The target is a YugN-like family protein from Paenibacillus.

Target sequence: MIFENTGLDGIKSDLAYLDESAEKVGFVRWQWEYYRATYDYKIEDNNSEYFLRINTRALEGKLERPDTVLAIEAVYMGRATFPHGLEYESPIPSQVLSQANQKLNELKKLLEA

Starting minibinder sequence: QSLKEKKMLIVYIIKLISLLKIIDIEDKVLEKTSNKKERKKKIMYYRNLKDDAQYYYQEIIKLIQ

In silico complex, binder last:
Amino acid sequence: MIFENTGLDGIKSDLAYLDESAEKVGFVRWQWEYYRATYDYKIEDNNSEYFLRINTRALEGKLERPDTVLAIEAVYMGRATFPHGLEYESPIPSQVLSQANQKLNELKKLLEA
Amino acid sequence: QSLKEKKMLIVYIIKLISLLKIIDIEDKVLEKTSNKKERKKKIMYYRNLKDDAQYYYQEIIKLIQ
């Protein structure tokens, strides 16, 4: 599920502030390369796990300095599958979607402050 | 140490190498994709390739400990 019109797309923040804001809301940063990072928020519902995922990209330089500027590229959610990855075909339960929207609003408020 | 563990390790290394090659290709494709909706879908696919790679990397580490 892609989240459209969240107001997060294209928001810019330095790495230190984005990490602090995301952590306060409950996101965990994942980074496998120098120029992109993902912020994940896990939501459990019954026997399923869902991840609210925010993809970011460094505008210049590497994601190593606290003053590196990141831009939010995509906000989406999927259901965790064993052994790997997210699938996007299952409907998102209403409670899961409500939690996701709440966390996105919390993050947006911090990033706009 | 077992023969089963050695066979699993080889399989996981081959899968990881294949994924890293695909990740490199898709990174270049993503950089050339300008359509906003198409780019978001490619980012989602690209991130899943990274999830897969991380899974096999972690399994390799467990097997060589």

All structures and binding outcomes here are computational estimates, and none has been measured.

The first mutant carries M44L, in the binder's second helix, where Met44 nestles among the target's Ile2, Tyr76 and Tyr88. The edit is predicted to impair binding, so the starting design remains the parent, the design on which further edits are made. The mutant cannot be placed on the target with confidence. Leucine is also hydrophobic, so shape is the likely problem: its branched end may fit poorly where slender, flexible methionine lies.

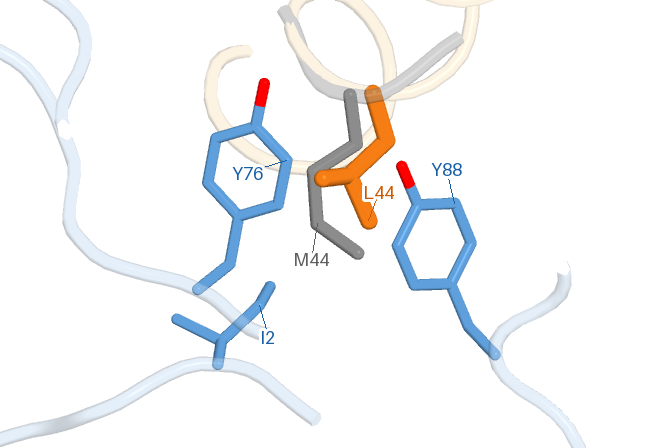
M44L beside target Ile2, Tyr76 and Tyr88, with the old side chain in gray, the new one in orange and target residues in blue. Each close-up shows one of several predicted models, with close polar atoms joined by dashes; some don't hold up in repeat predictions, and the text doesn't count them.

Y46K replaces a second-helix tyrosine that only grazes the target's Arg36. This mutant ranks lower than the parent. No reliable bound arrangement emerges, but a positive lysine near that arginine could plausibly be repelled.

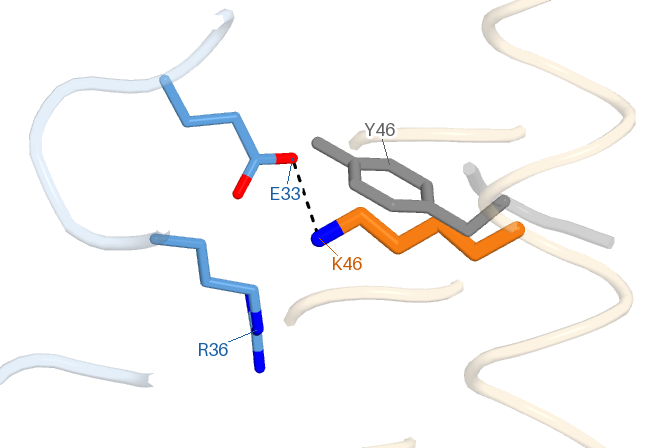
Y46K with the target's Glu33 and Arg36.

Further along the same helix, A53G removes a methyl group that lightly brushes the target's Trp32. Predicted affinity is lower, and the binder's placement becomes uncertain. Glycine makes a backbone more flexible, so a weakened helix may matter as much as the missing methyl.

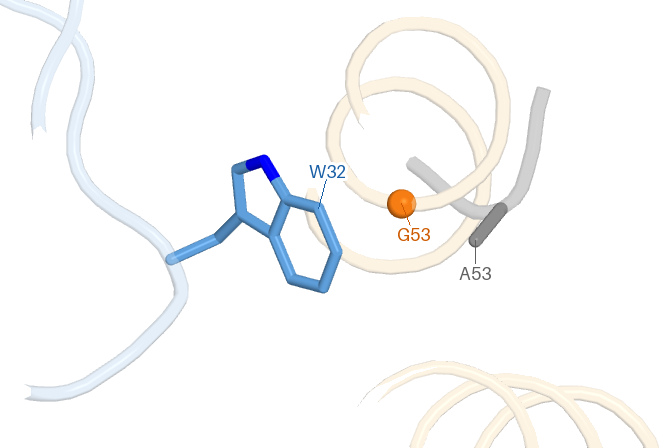
A53G next to the target's Trp32.

D52P puts proline in place of a second-helix aspartate that rests against the target's His84 and hydrogen-bonds to it. The mutant ranks about level with the parent and is not kept. Pro52 still touches His84 without the hydrogen bond. Binder Tyr55 gains contact with target Phe82, while binder Arg47 loses its hydrogen bond to target Thr38. Proline usually strains a helix, but here gains and losses may cancel.

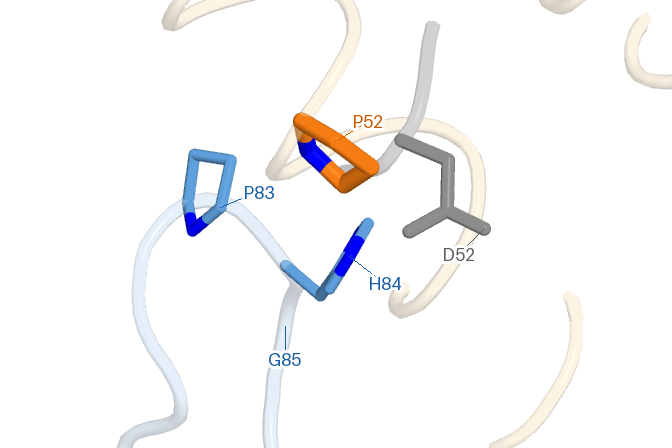
D52P with target Pro83, His84 and Gly85.

Q54N shortens a second-helix glutamine that lies against the target's Trp30 and Trp32. The edit is expected to enhance affinity, and this mutant becomes the parent. Asn54 keeps the contact with Trp30, but both it and binder Tyr57 lose touch with Trp32. A shorter amide may sit more easily beside the bulky rings, though the contacts alone do not explain the gain.

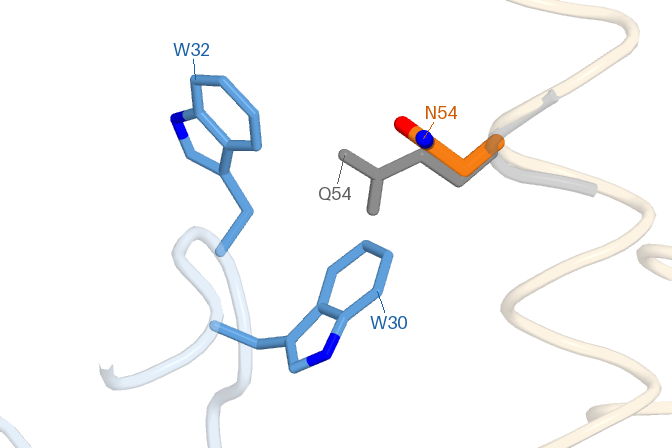
Q54N beside the target's Trp30 and Trp32.

In the first helix, L30A trims a leucine that leans on the target's Arg36. The mutant ranks lower. Ala30 makes no lasting contact, and binder Ile43 loses target Ala74. New contacts from binder Lys40, Tyr45 and Tyr57 to target Ala74, Tyr88 and Trp32, respectively, apparently do not compensate. Leucine may help seat the binder by covering the nonpolar stem of the arginine.

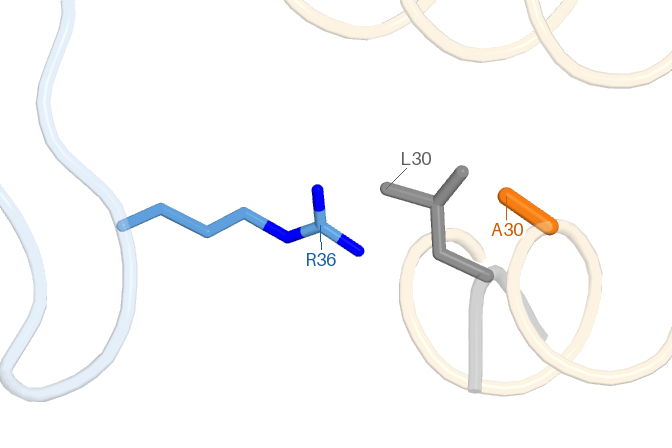
L30A with the target's Arg36.

M44L is now made in the parent carrying Asn54, where Met44 still meets target Ile2, Tyr76 and Tyr88. Predicted affinity is far lower, and no dependable complex is obtained. Seeing a loss in both backgrounds strengthens the inference that this site needs methionine's shape as well as its hydrophobicity.

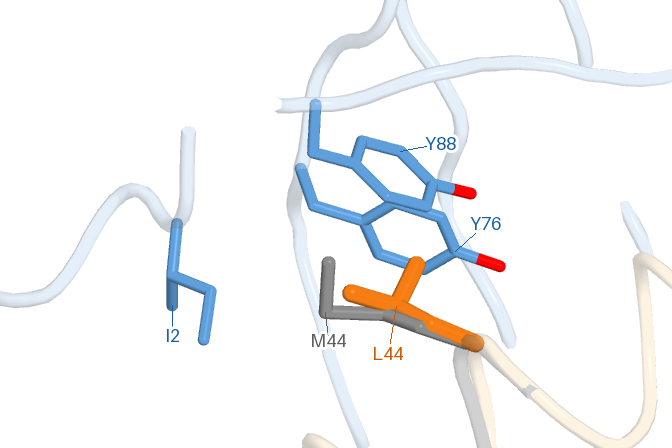
The M44L mutant laid onto the earlier design's pose, with target Ile2, Tyr76 and Tyr88.

The next mutant combines L30H and Y55F. Binder Leu30 contacts the target's Arg36, while Tyr55, in the second helix, rests on target Pro83 and His84. Together the edits are predicted to impair binding severely, and the mutant's position on the target is unresolved. Histidine may be a poor substitute for an aliphatic side chain, or the tyrosine hydroxyl may matter, but the effects cannot be separated.

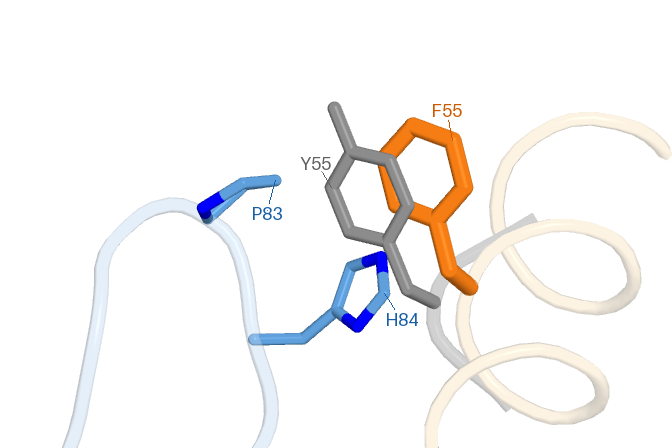
Y55F beside target Pro83 and His84.

K40N changes a second-helix lysine that touches the target's Ile2 and forms salt bridges with its Glu4 and Asp9. This edit is expected to reduce affinity greatly. There is no trustworthy pose to inspect, but short, neutral asparagine cannot form those salt bridges, which probably help anchor this end of the helix.

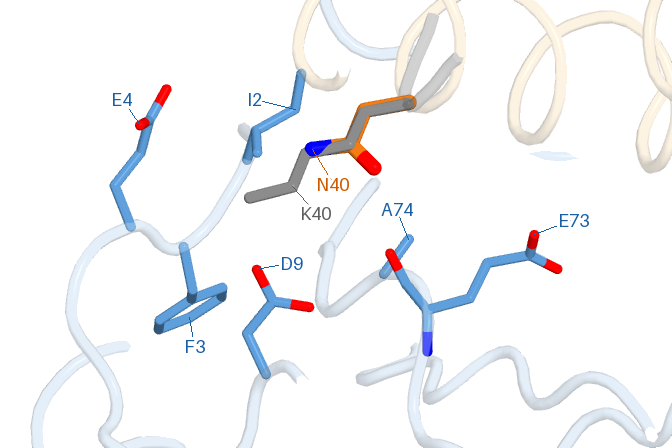
K40N amid target Ile2, Phe3, Glu4, Asp9, Glu73 and Ala74.

L30D and N48D are made together, replacing the leucine against target Arg36 and a second-helix asparagine that hydrogen-bonds to the backbone of target Leu86. The mutant ranks far below the parent and has no well-defined binding mode. Aspartate lacks both leucine's nonpolar surface and asparagine's ability to donate a side-chain hydrogen bond, so either edit, or both, could be responsible.

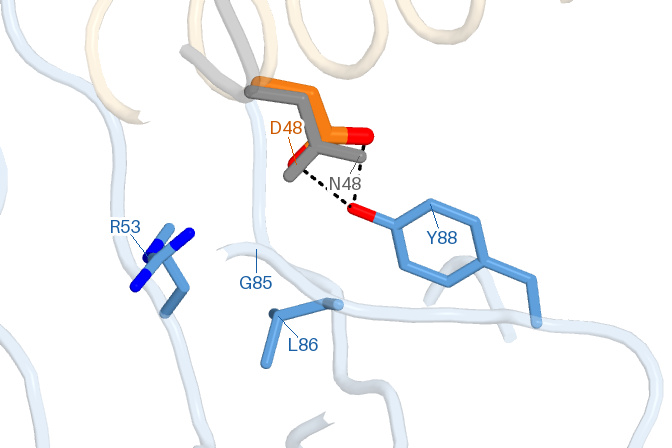
N48D with target Arg53, Gly85, Leu86 and Tyr88.

R47Q alters the middle of the second helix. In the parent, Arg47 contacts target Trp30, Thr38 and Arg53 and pairs with target Glu33, but its positive charge lies close to that of Arg53. Predicted affinity is higher, and the edit is carried forward. Gln47 keeps the packing and hydrogen-bonds to target Thr38 and Asn55. Binder Tyr46 now touches and hydrogen-bonds to Glu33, and binder Lys50 reaches Trp30. Relief of repulsion and the new polar contacts probably outweigh the lost salt bridge.

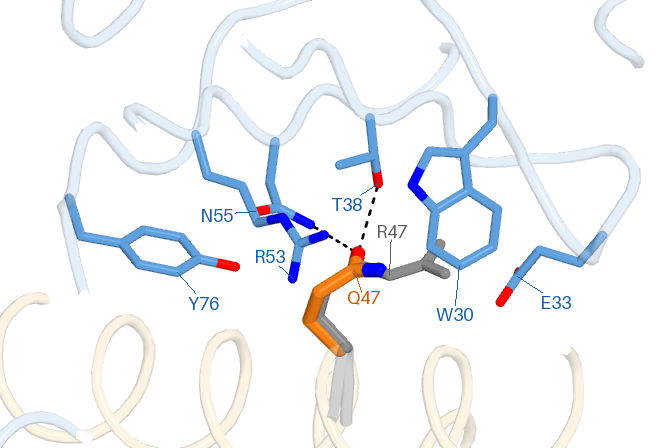
R47Q among target Trp30, Glu33, Thr38, Arg53, Asn55 and Tyr76.

One helical turn along, K50N replaces a lysine lying across the target's Trp30 and Trp32. Predicted affinity is essentially unchanged, and the parent stays. Asn50 touches both rings and hydrogen-bonds to Trp32, while binder Asn54 loses the hydrogen bond it makes to that tryptophan in the parent. One bond seems simply to replace the other.

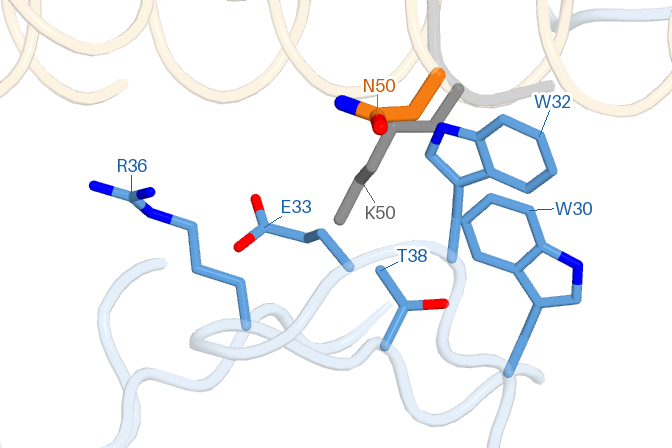
K50N with target Trp30, Trp32, Glu33, Arg36 and Thr38.

M44I substitutes isoleucine for the methionine between target Ile2, Tyr76 and Tyr88. The edit is predicted to impair binding. Ile44 retains the same partners, but neighboring contacts disappear: binder Lys40 with target Ile2, binder Ile43 with target Ala74, and the packing of binder Tyr46 against target Glu33. As with leucine, a branched side chain seems to keep the helix from settling closely.

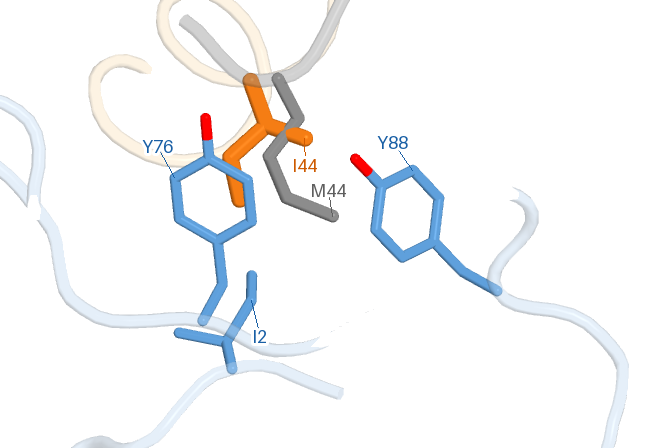
M44I beside target Ile2, Tyr76 and Tyr88.

K40E reverses the charge of the lysine that touches target Ile2 and pairs with target Glu4 and Asp9. This mutant ranks lower. Glu40 still reaches Ile2, but it loses the salt bridges and brings a negative charge close to Glu4. Binder Lys36 pairs with Glu4 instead, perhaps softening the loss. Taken with K40N, this suggests that position 40 needs a positive charge.

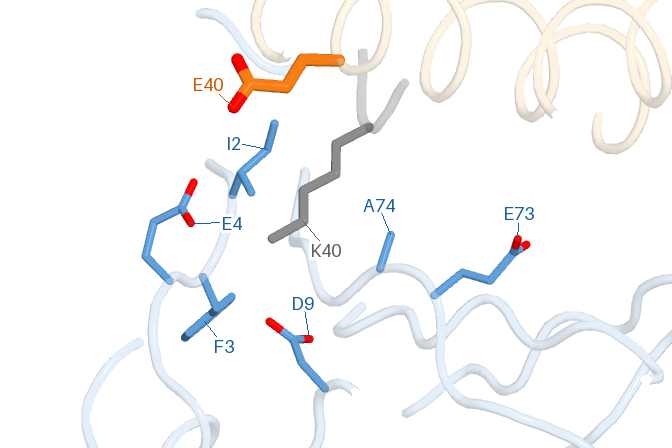
K40E amid target Ile2, Phe3, Glu4, Asp9, Glu73 and Ala74.

E26R and K37Y together change a residue in the first helix and one in the second, neither of which consistently touches the target. The pair is predicted to improve binding, and both edits pass into the parent. Arg26 forms a salt bridge with target Glu33 and lies against target Arg36 despite their like charges. Tyr37 covers target Ile2 and Glu4, and binder Lys40 gains target Ala74. Binder Arg39 loses its salt bridge to target Glu73, but also its unfavorable closeness to target Arg36 and Arg57. A broader interface is the likely benefit, though neither edit can be credited alone.

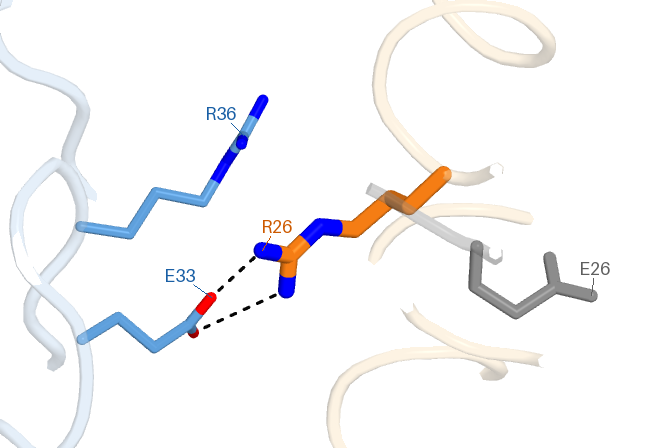
E26R with the target's Glu33 and Arg36.

D51N neutralizes a second-helix aspartate that forms a salt bridge with target Arg53 and sits against target Gly85. The ranking hardly moves, so Asp51 is retained. Asn51 only skims the target's Arg53, His84 and Gly85. The salt bridge may bring little net benefit, since pairing charges also means stripping water from them.

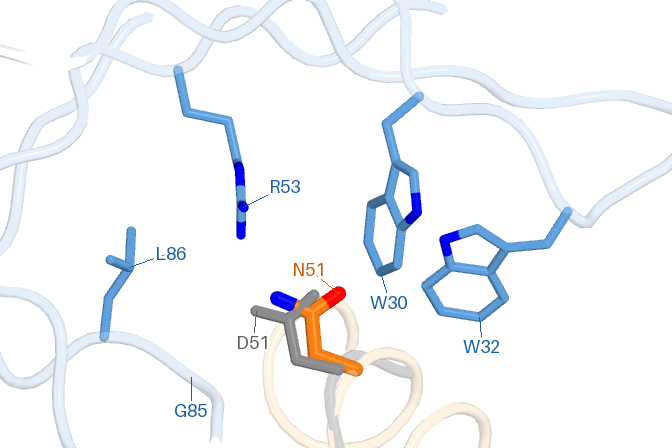
D51N among target Trp30, Trp32, Arg53, Gly85 and Leu86.

Another mutant pairs D27Q with N48V. Asp27, in the first helix, makes a salt bridge with target Arg36, and Asn48 hydrogen-bonds to the backbone of target Leu86. The combination is expected to reduce affinity. Gln27 scarcely reaches Arg36, while Val48 trades the hydrogen bond for contact with target Tyr88. Binder Arg26 loses target Glu33 and Arg36, and binder Arg39 regains target Glu73 along with its closeness to target Arg36 and Arg57. Lost polar contacts at either site could account for the decline.

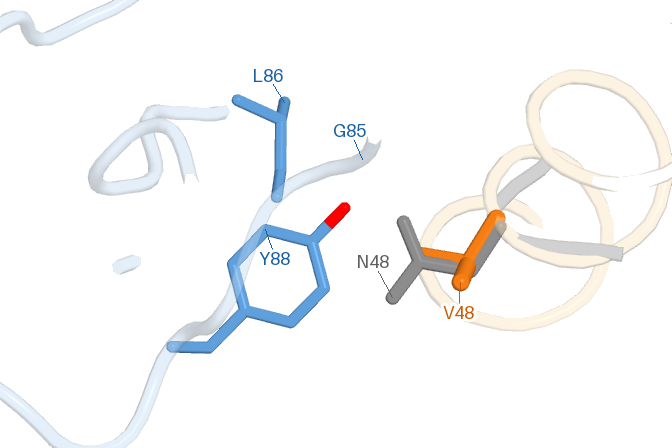
N48V beside target Gly85, Leu86 and Tyr88.

D52E lengthens the aspartate that touches and hydrogen-bonds to the target's His84. The mutant ranks higher and becomes the parent. Glu52 rests against His84 without the hydrogen bond, while binder Lys50 gains a salt bridge with target Glu33 and binder Ala53 meets target Trp32. Glutamate suits a helix better than aspartate or proline does, which may help this segment settle. As with D52P, the hydrogen bond appears dispensable.

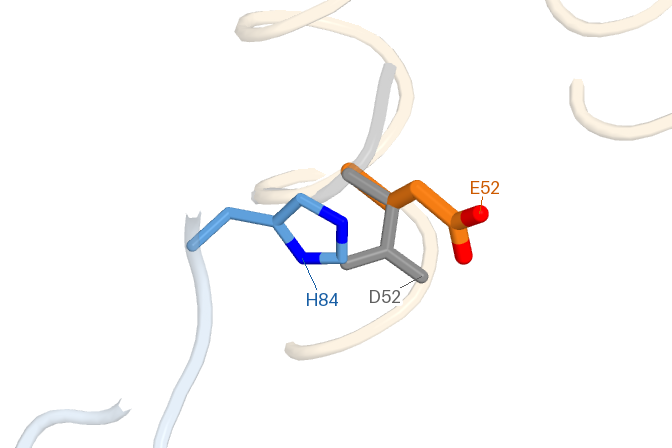
D52E next to the target's His84.

This mutant is the best design overall. It carries E26R, K37Y, R47Q, D52E and Q54N, ranks far higher than the starting design, and has a confidently predicted interface.

Final sequence: QSLKEKKMLIVYIIKLISLLKIIDIRDKVLEKTSNKYERKKKIMYYQNLKDEANYYYQEIIKLIQ

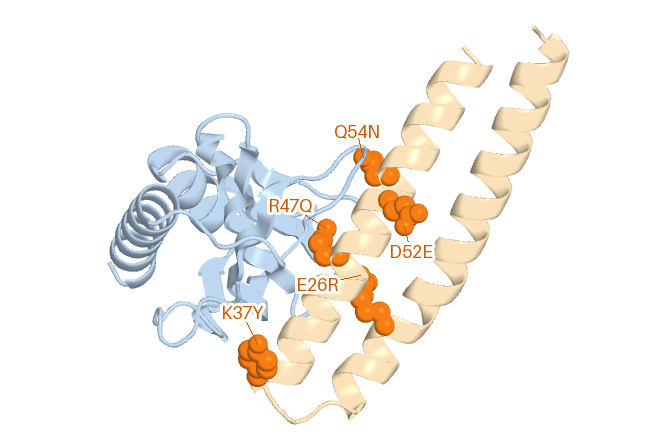
The whole final complex, with the target in pale blue, the binder in pale orange and side chains that differ from the start as orange spheres.

The predictions favor a binder whose second helix carries most of the interface. At one end, they call for a long, positive side chain at position 40, facing target Glu4 and Asp9, and an unbranched methionine at 44, among target Ile2, Tyr76 and Tyr88. In the middle, they prefer a neutral glutamine to arginine at 47, beside target Arg53 and Asn55. Further along, glutamate at 52 suits target His84, and a short amide at 54 suits target Trp30 and Trp32. Positions 50 and 51 each tolerate asparagine.

Leucine at 30 is favored over alanine. Other preferences rest on paired edits and are less certain: binder Arg26 and Asp27 facing target Glu33 and Arg36, tyrosine at 37 against target Ile2, asparagine at 48 for the backbone of target Leu86, and tyrosine at 55 against target Pro83 and His84. The predictions argue against branched side chains at 44, a short neutral or an acidic residue at 40, lysine at 46 and glycine at 53.